# Engineering an antibody Fv against a bacterial DUF1330 protein

Target, a bacterial DUF1330 domain-containing protein: MPAYVVITREKTRNQAQLDQYKELAPASFKDHPVVFRARHGRQEVLEGAASENILILEFPSYEEAQAWYQSQEYQEASKHRFQGGDYRIILTEGISAS

Starting Fv, numbered sequentially along each chain: VH: QVELVQSGAEVKKPGESLKISCKGSGYSGYSPYDGWVRQAPGKGLEWMGIIYPYYGITRYSPSFQGQVTISADKSISTAYLQWSSLKASDTAMYYCATEPDWWGSLKYWGQGTLVTVSS VL: DIALTQPASVSGSPGQSITISCTGTSSDVGYELIFSWYQQHPGKAPKLMIYDDSSRRSGVSNRFSGSKSGNTASLTISGLQAEDEADYYCSSFESGTEEYVFGGGTKLTVL

Co-folded model of the target and the binder:
Amino acid sequence: MPAYVVITREKTRNQAQLDQYKELAPASFKDHPVVFRARHGRQEVLEGAASENILILEFPSYEEAQAWYQSQEYQEASKHRFQGGDYRIILTEGISAS
Amino acid sequence: QVELVQSGAEVKKPGESLKISCKGSGYSGYSPYDGWVRQAPGKGLEWMGIIYPYYGITRYSPSFQGQVTISADKSISTAYLQWSSLKASDTAMYYCATEPDWWGSLKYWGQGTLVTVSS
Amino acid sequence: DIALTQPASVSGSPGQSITISCTGTSSDVGYELIFSWYQQHPGKAPKLMIYDDSSRRSGVSNRFSGSKSGNTASLTISGLQAEDEADYYCSSFESGTEEYVFGGGTKLTVL
């Protein structure tokens, strides 16, 4: 069963901290297979909270997505994310393609 | 922390095959991207394509679709660029690069592999 | 489809500020391009300087700054130094196909 991590940034609070997050977060993928399913495309908030940016990541399983999120590399980067902006990050189980 | 080391310079004749490599340490060669960029002598940078090594998903620039093969061996963190039949116009510097970030930028680059194709 | 246009060359004297422009077009009406900038010295691999329009890569001097207005990106180098003499490339990303596009490059000469 694939899994999806939906990452939205609702508000930027500290650009310097967000820049540090952008510098550090990518290294967290080295041991974690991932594919981008949406990034930097057109977006529109149809209802609800504002969104400055959205990413949709696919992992091979729910457990693999959890392992990435809980990894040391990502957790170190995420300290800057917490200071840099207001995010909503949701992990959900996906539907098998076959 | 990421380091990309490319195979050495190649001098080839038209019609010969070639496979060059890019070995990563630290992050690279596994996920999310290993990409290739061409630079003909005195010319600009041209993106050739990328691979998601774990998924085996390859995306080619339209200009290079069918002209080269991009592949990877994730067990040794190595990406490859391959020609079945070289042309003189394939003479160029070839860089591997990886986009570890989510912003459409190539952060880490190999040192380049010079390929010279001449009679 | 994304196309990026840069001037072929720019020049400046040590200590001056210079700006390199990059104008992008996209076949998707209303699509906001996201720009990166690379510096390349002769015989060297390109080096990422600016990403996400204005984010400076760690270790890049704060003399380099990026900005964007509409689909025109600008790289500004303040306090110009001899080592800044290089080729500069803008780049953008086509989200639907995950294609990278480079501009034709701008040769910066420091006089």

Nothing was measured: all structures and outcomes below are computed predictions.

## The heavy loops and flanking light chain

The first mutant combined Y to V at heavy position 30, G to A at heavy 104 and Y to L at light 51. Heavy Y30 had touched target D31 and P33, heavy G104 had grazed target R39 and H40, and light Y51 had lain against target K22 and E23, hydrogen-bonding to the latter. Compared with the starting design, the initial reference, the predicted binding outcome was a large loss. No reliable pose emerged to explain it.

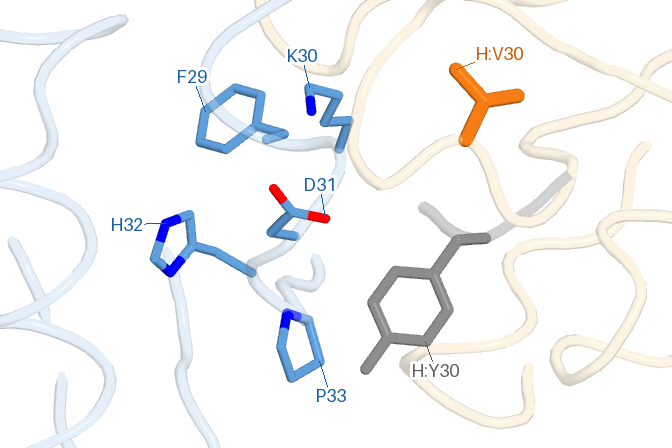
Y to V at heavy 30 near target D31 and P33, with the old side chain gray, the new orange and target residues blue. Dashes in these pictures mark polar contacts in a single prediction; the discussion ignores those that don't recur across predictions.

Next came P to A at heavy 32, D to Y at heavy 101 and G to F at heavy 104. The proline had touched target F29, the aspartate target P26. The modelled hold was far looser than the reference's. Both new rings found contacts, but heavy Y52 left target V35 and F36, and heavy W103 lost its backbone bond to target H40. The added bulk may have displaced them.

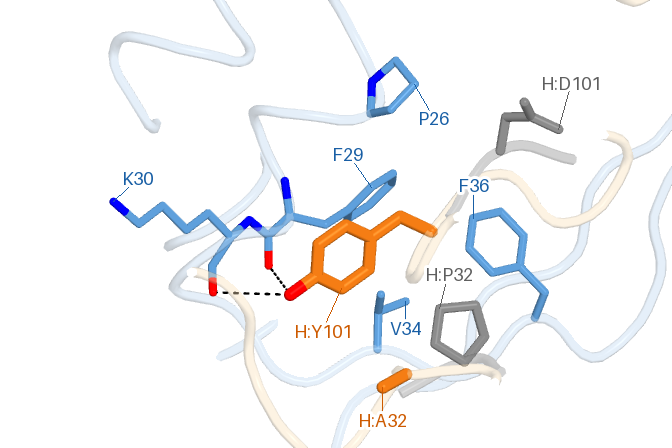
D to Y at heavy 101 and P to A at heavy 32, with target P26, F29 and F36.

The third mutant carried Y to R at heavy 30, Y to K at heavy 54 and E to F at heavy 99. Both tyrosines had rested on target P33, and the glutamate had formed a salt bridge with target R39. The binder was predicted to be much less sticky. It could not be placed confidently, perhaps because ring packing and a charge pair disappeared together.

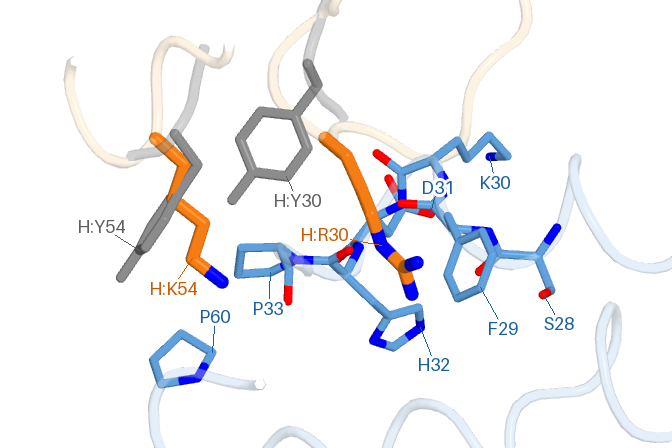
Y to R at heavy 30 and Y to K at heavy 54, with target P33 and P60.

## The hydrophobic patch and its surroundings

W to M at heavy 102 came with Y to V at heavy 54 and Y to H at light 31. The tryptophan had nestled among target I7, A25, F29, F36 and L55; heavy Y54 had met target P33 and P60, and light Y31 target H40 and G41. The expected effect on affinity was strongly detrimental. Methionine reached only F29 and F36 of that target patch, and the other replacements made no lasting contact, suggesting too little packing remained.

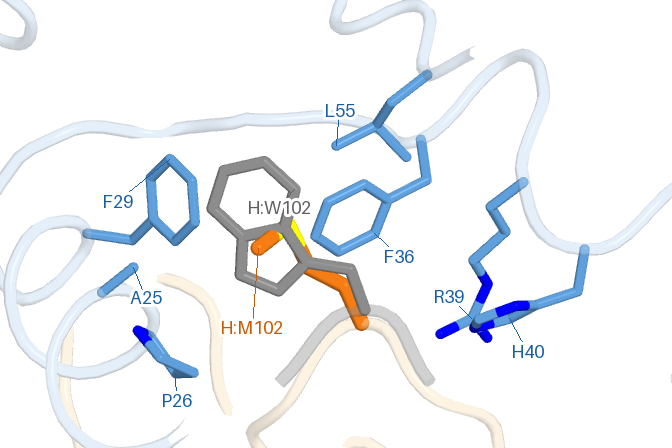
W to M at heavy 102, with target F29, F36 and L55.

The same tryptophan was then changed, W to F at heavy 102, alongside E to D at light 98, a salt-bridge partner of target R39. The pair conferred essentially no change in predicted binding and was not kept. Phenylalanine covered target F29, F36 and L55, and aspartate preserved the bridge. A smaller aromatic ring apparently sufficed.

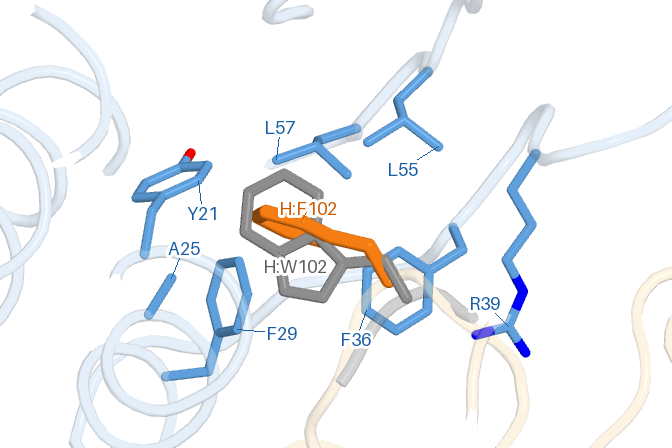
W to F at heavy 102, with target F29, F36 and L55.

Another mutant joined Y to I at heavy 52, E to D at heavy 99 and D to V at heavy 101. The tyrosine had contacted target V35 and F36, the acids target R39 and P26 respectively. These changes sharply decreased computed affinity. With no dependable pose, shortened reach toward the target was only a possible cause.

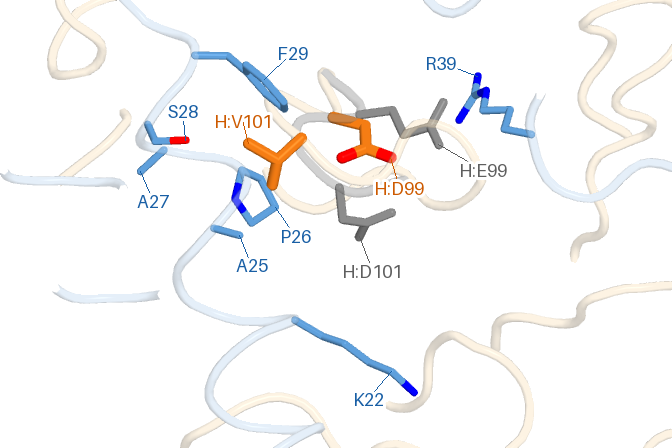
D to V at heavy 101 and E to D at heavy 99, with target P26 and R39.

Y to L at light 51 and F to N at light 93 replaced rings lying against target K22 and E23, and target R39, respectively. The predicted result was a large loss of binding, with no trustworthy pose. Flat rings may support these long charged side chains better than the replacements could.

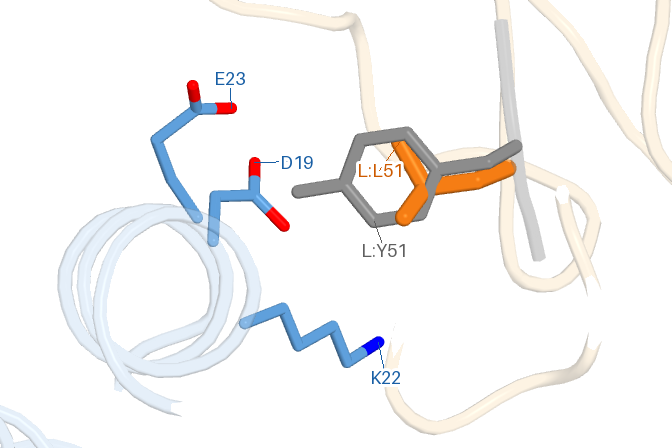
Y to L at light 51, with target K22 and E23.

The eighth mutant combined Y to D at heavy 30, E to Q at heavy 99 and W to D at heavy 103. The originals had engaged, in turn, target D31 and P33, R39, and K22 and H40. Its modelled grip was looser than the reference's. The aspartates retained only target P33 and H40, while glutamine scarcely reached target R39. Reduced packing and the missing salt bridge probably contributed.

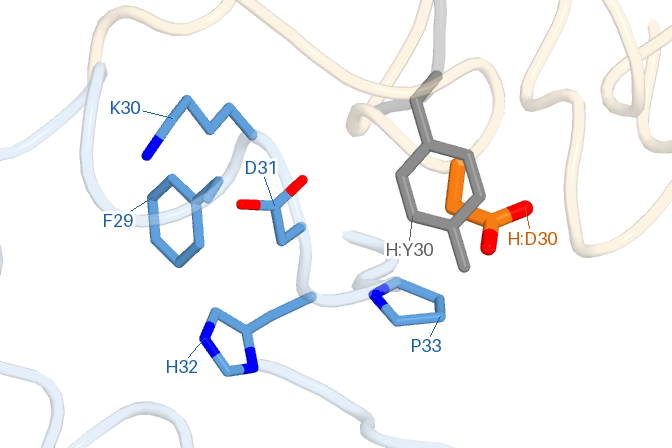
Y to D at heavy 30, with target D31 and P33.

D to G at heavy 101, made alone, removed a side chain that had rested on target P26. It rendered the binder stickier in the prediction, and this mutant became the reference. Glycine itself made little contact, but heavy W102 gained a backbone hydrogen bond to target R39 and heavy W103 reached target P26. Extra room or backbone freedom likely let the loop settle.

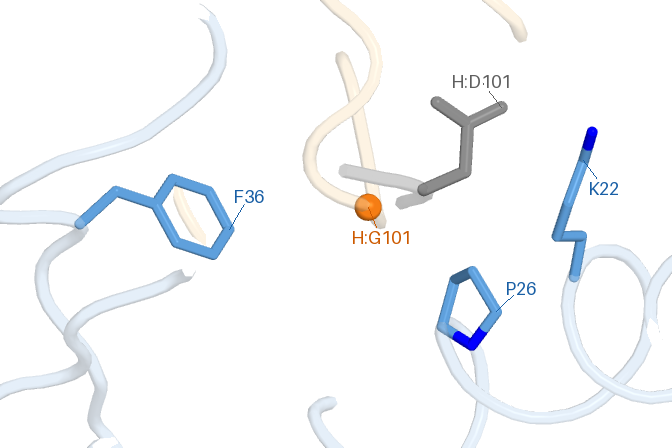
D to G at heavy 101, with target P26 and F36.

On that background came R to D at heavy 59 and W to L at heavy 102. The arginine had sat near the like-charged target R37, the tryptophan on the hydrophobic patch. The expected effect on affinity was severely detrimental, and no clear pose emerged. Any relief of repulsion may have been outweighed by losing the aromatic ring.

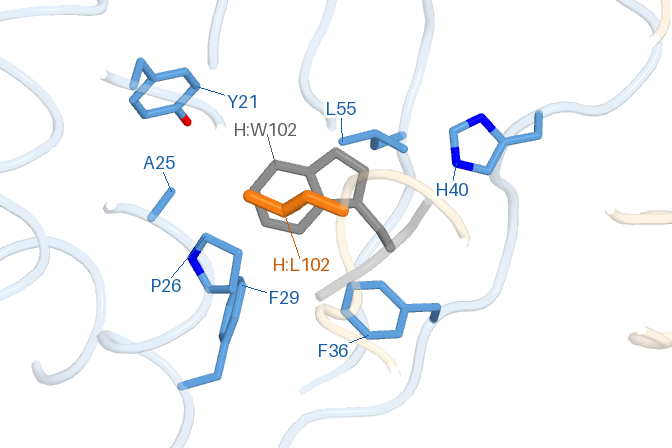
W to L at heavy 102, with target F29, F36 and L55.

## The first and second heavy loops

The next mutant carried Y to H at heavy 30, Y to L at heavy 55 and G to R at heavy 101. Heavy Y30 had touched target P33, heavy Y55 target V34, V35, E58 and P60, and the glycine very little. The set conferred greatly diminished predicted binding. The pose was uncertain, though arginine plausibly crowded the space glycine had freed.

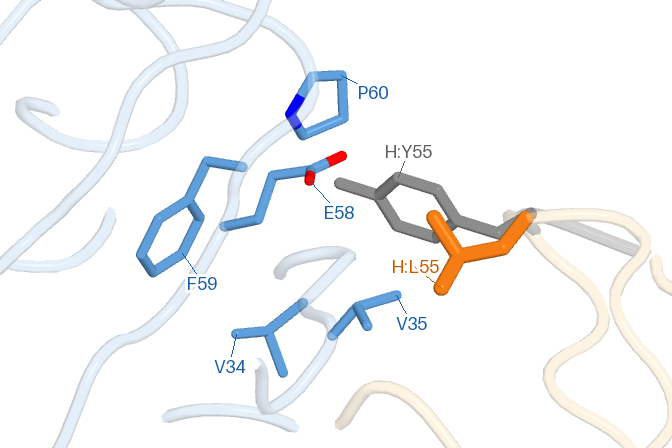
Y to L at heavy 55, with target V35, E58 and P60.

S to Y at heavy 31 and Y to H at heavy 52 accompanied W to F at heavy 102. The serine had brushed target F29 and K30, the tyrosine had covered target V35 and F36, and the tryptophan had occupied the patch. Computed affinity increased, and all three were carried forward. Heavy Y31 lay against target P26 and K30, heavy H52 hydrogen-bonded to the backbone of target V34, and heavy F102 held the patch. New backbone bonds from heavy 28 through 30 to target D31 may also have helped, but no single mutation could be credited.

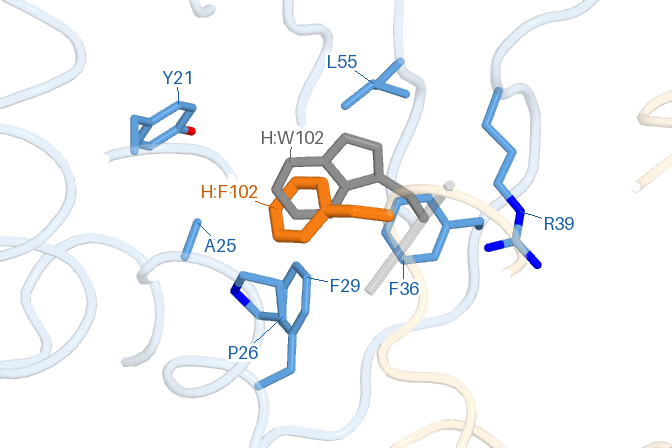
W to F at heavy 102, with target P26, F29 and F36.

Y to R at heavy 30, P to A at heavy 32 and Y to Q at heavy 33 followed. Together the originals had lined target F29, D31 through V34, and the backbone of target F36. Against the new reference, predicted binding suffered a large loss. Of the replacements, only glutamine kept even faint contact, and neighbouring bonds to target D31 vanished, suggesting the loop had shifted.

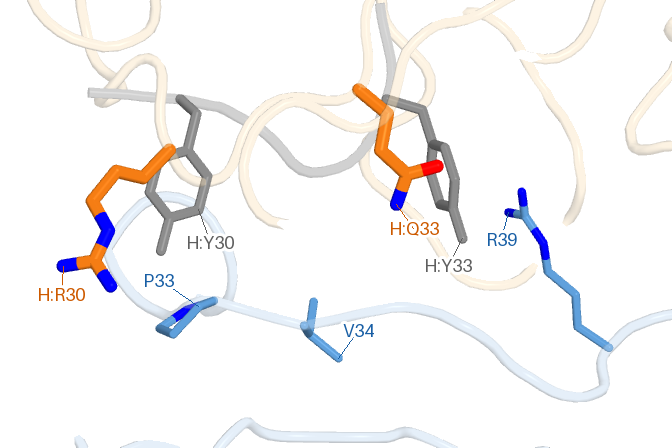
Y to R at heavy 30 and Y to Q at heavy 33, with target P33, V34 and R39.

## The charged rim

E to K at light 32 reversed a charge that had only skimmed target H40. The modelled hold was looser than the reference's. Lysine made equally little contact, while heavy G29 and Y30 lost bonds to target D31. The local contacts did not explain the result.

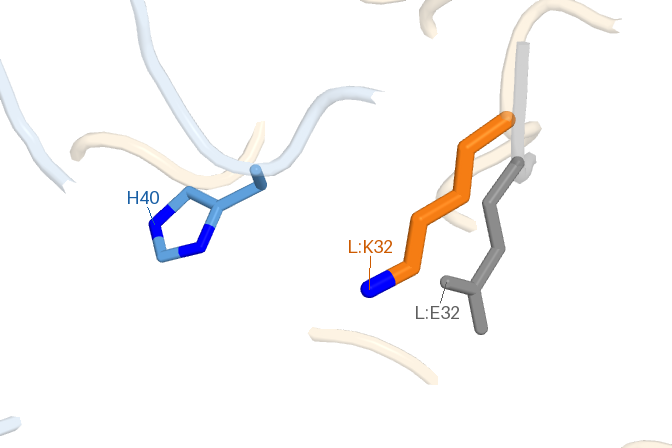
E to K at light 32, with target H40.

P to D at heavy 100 was paired with K to R at heavy 107. The proline had touched target P26, and the lysine had formed a salt bridge with target E23. The binder was predicted to be stickier, and both mutations were kept. Both new residues met target P26, the arginine hydrogen-bonded to the backbone of target K22 and E23, and light R57 took up the salt bridge. Arginine's several hydrogen-bond donors may suit this helix, although neither mutation was tested alone.

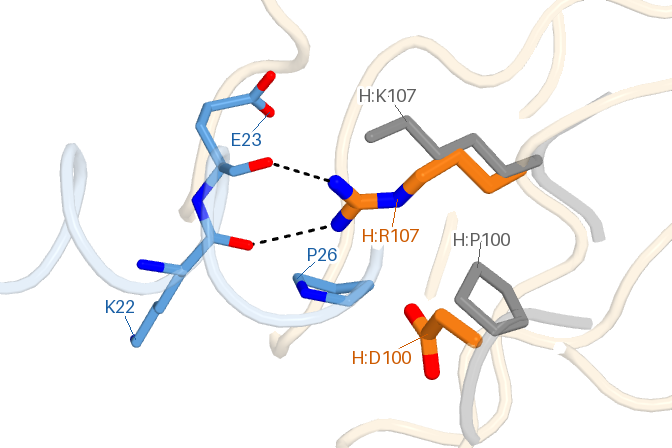
K to R at heavy 107 and P to D at heavy 100, with target K22, E23 and P26.

## The whole interface

The best design, predicted to bind far better than the start, carried six heavy-chain mutations: S to Y at 31, Y to H at 52, P to D at 100, D to G at 101, W to F at 102 and K to R at 107.

Its sequence: VH: QVELVQSGAEVKKPGESLKISCKGSGYSGYYPYDGWVRQAPGKGLEWMGIIHPYYGITRYSPSFQGQVTISADKSISTAYLQWSSLKASDTAMYYCATEDGFWGSLRYWGQGTLVTVSS VL: DIALTQPASVSGSPGQSITISCTGTSSDVGYELIFSWYQQHPGKAPKLMIYDDSSRRSGVSNRFSGSKSGNTASLTISGLQAEDEADYYCSSFESGTEEYVFGGGTKLTVL

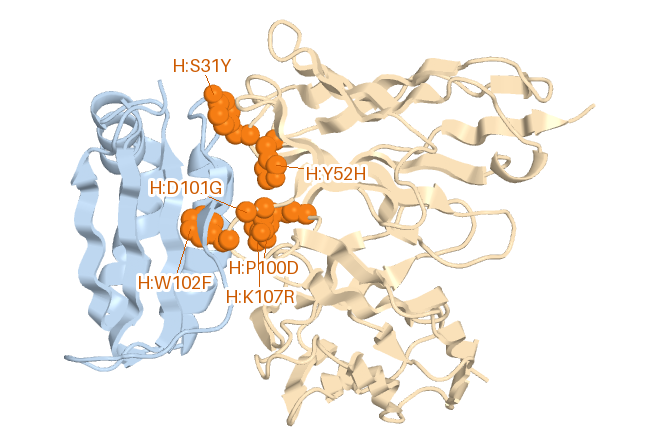
The final complex, target pale blue and binder pale orange, with side chains that differ from the start as orange spheres.

The predictions favored an aromatic residue, F or W, at heavy 102 against target F29, F36 and L55, beside glycine at heavy 101, the only gain traced to one mutation. They favored acids at heavy 99 and light 98 for target R39, and heavy D100 and R107 with light Y51 along the target helix from K22 to P26. Tyrosines at heavy 30, 31, 33, 54 and 55, with histidine at heavy 52, covered target P33, V35 and their neighbours.

They disfavored lysine at light 32 and, on the weaker evidence of combined mutations, non-aromatic residues at heavy 102, bulk at heavy 101 or 104, and stripping rings from the surrounding contacts.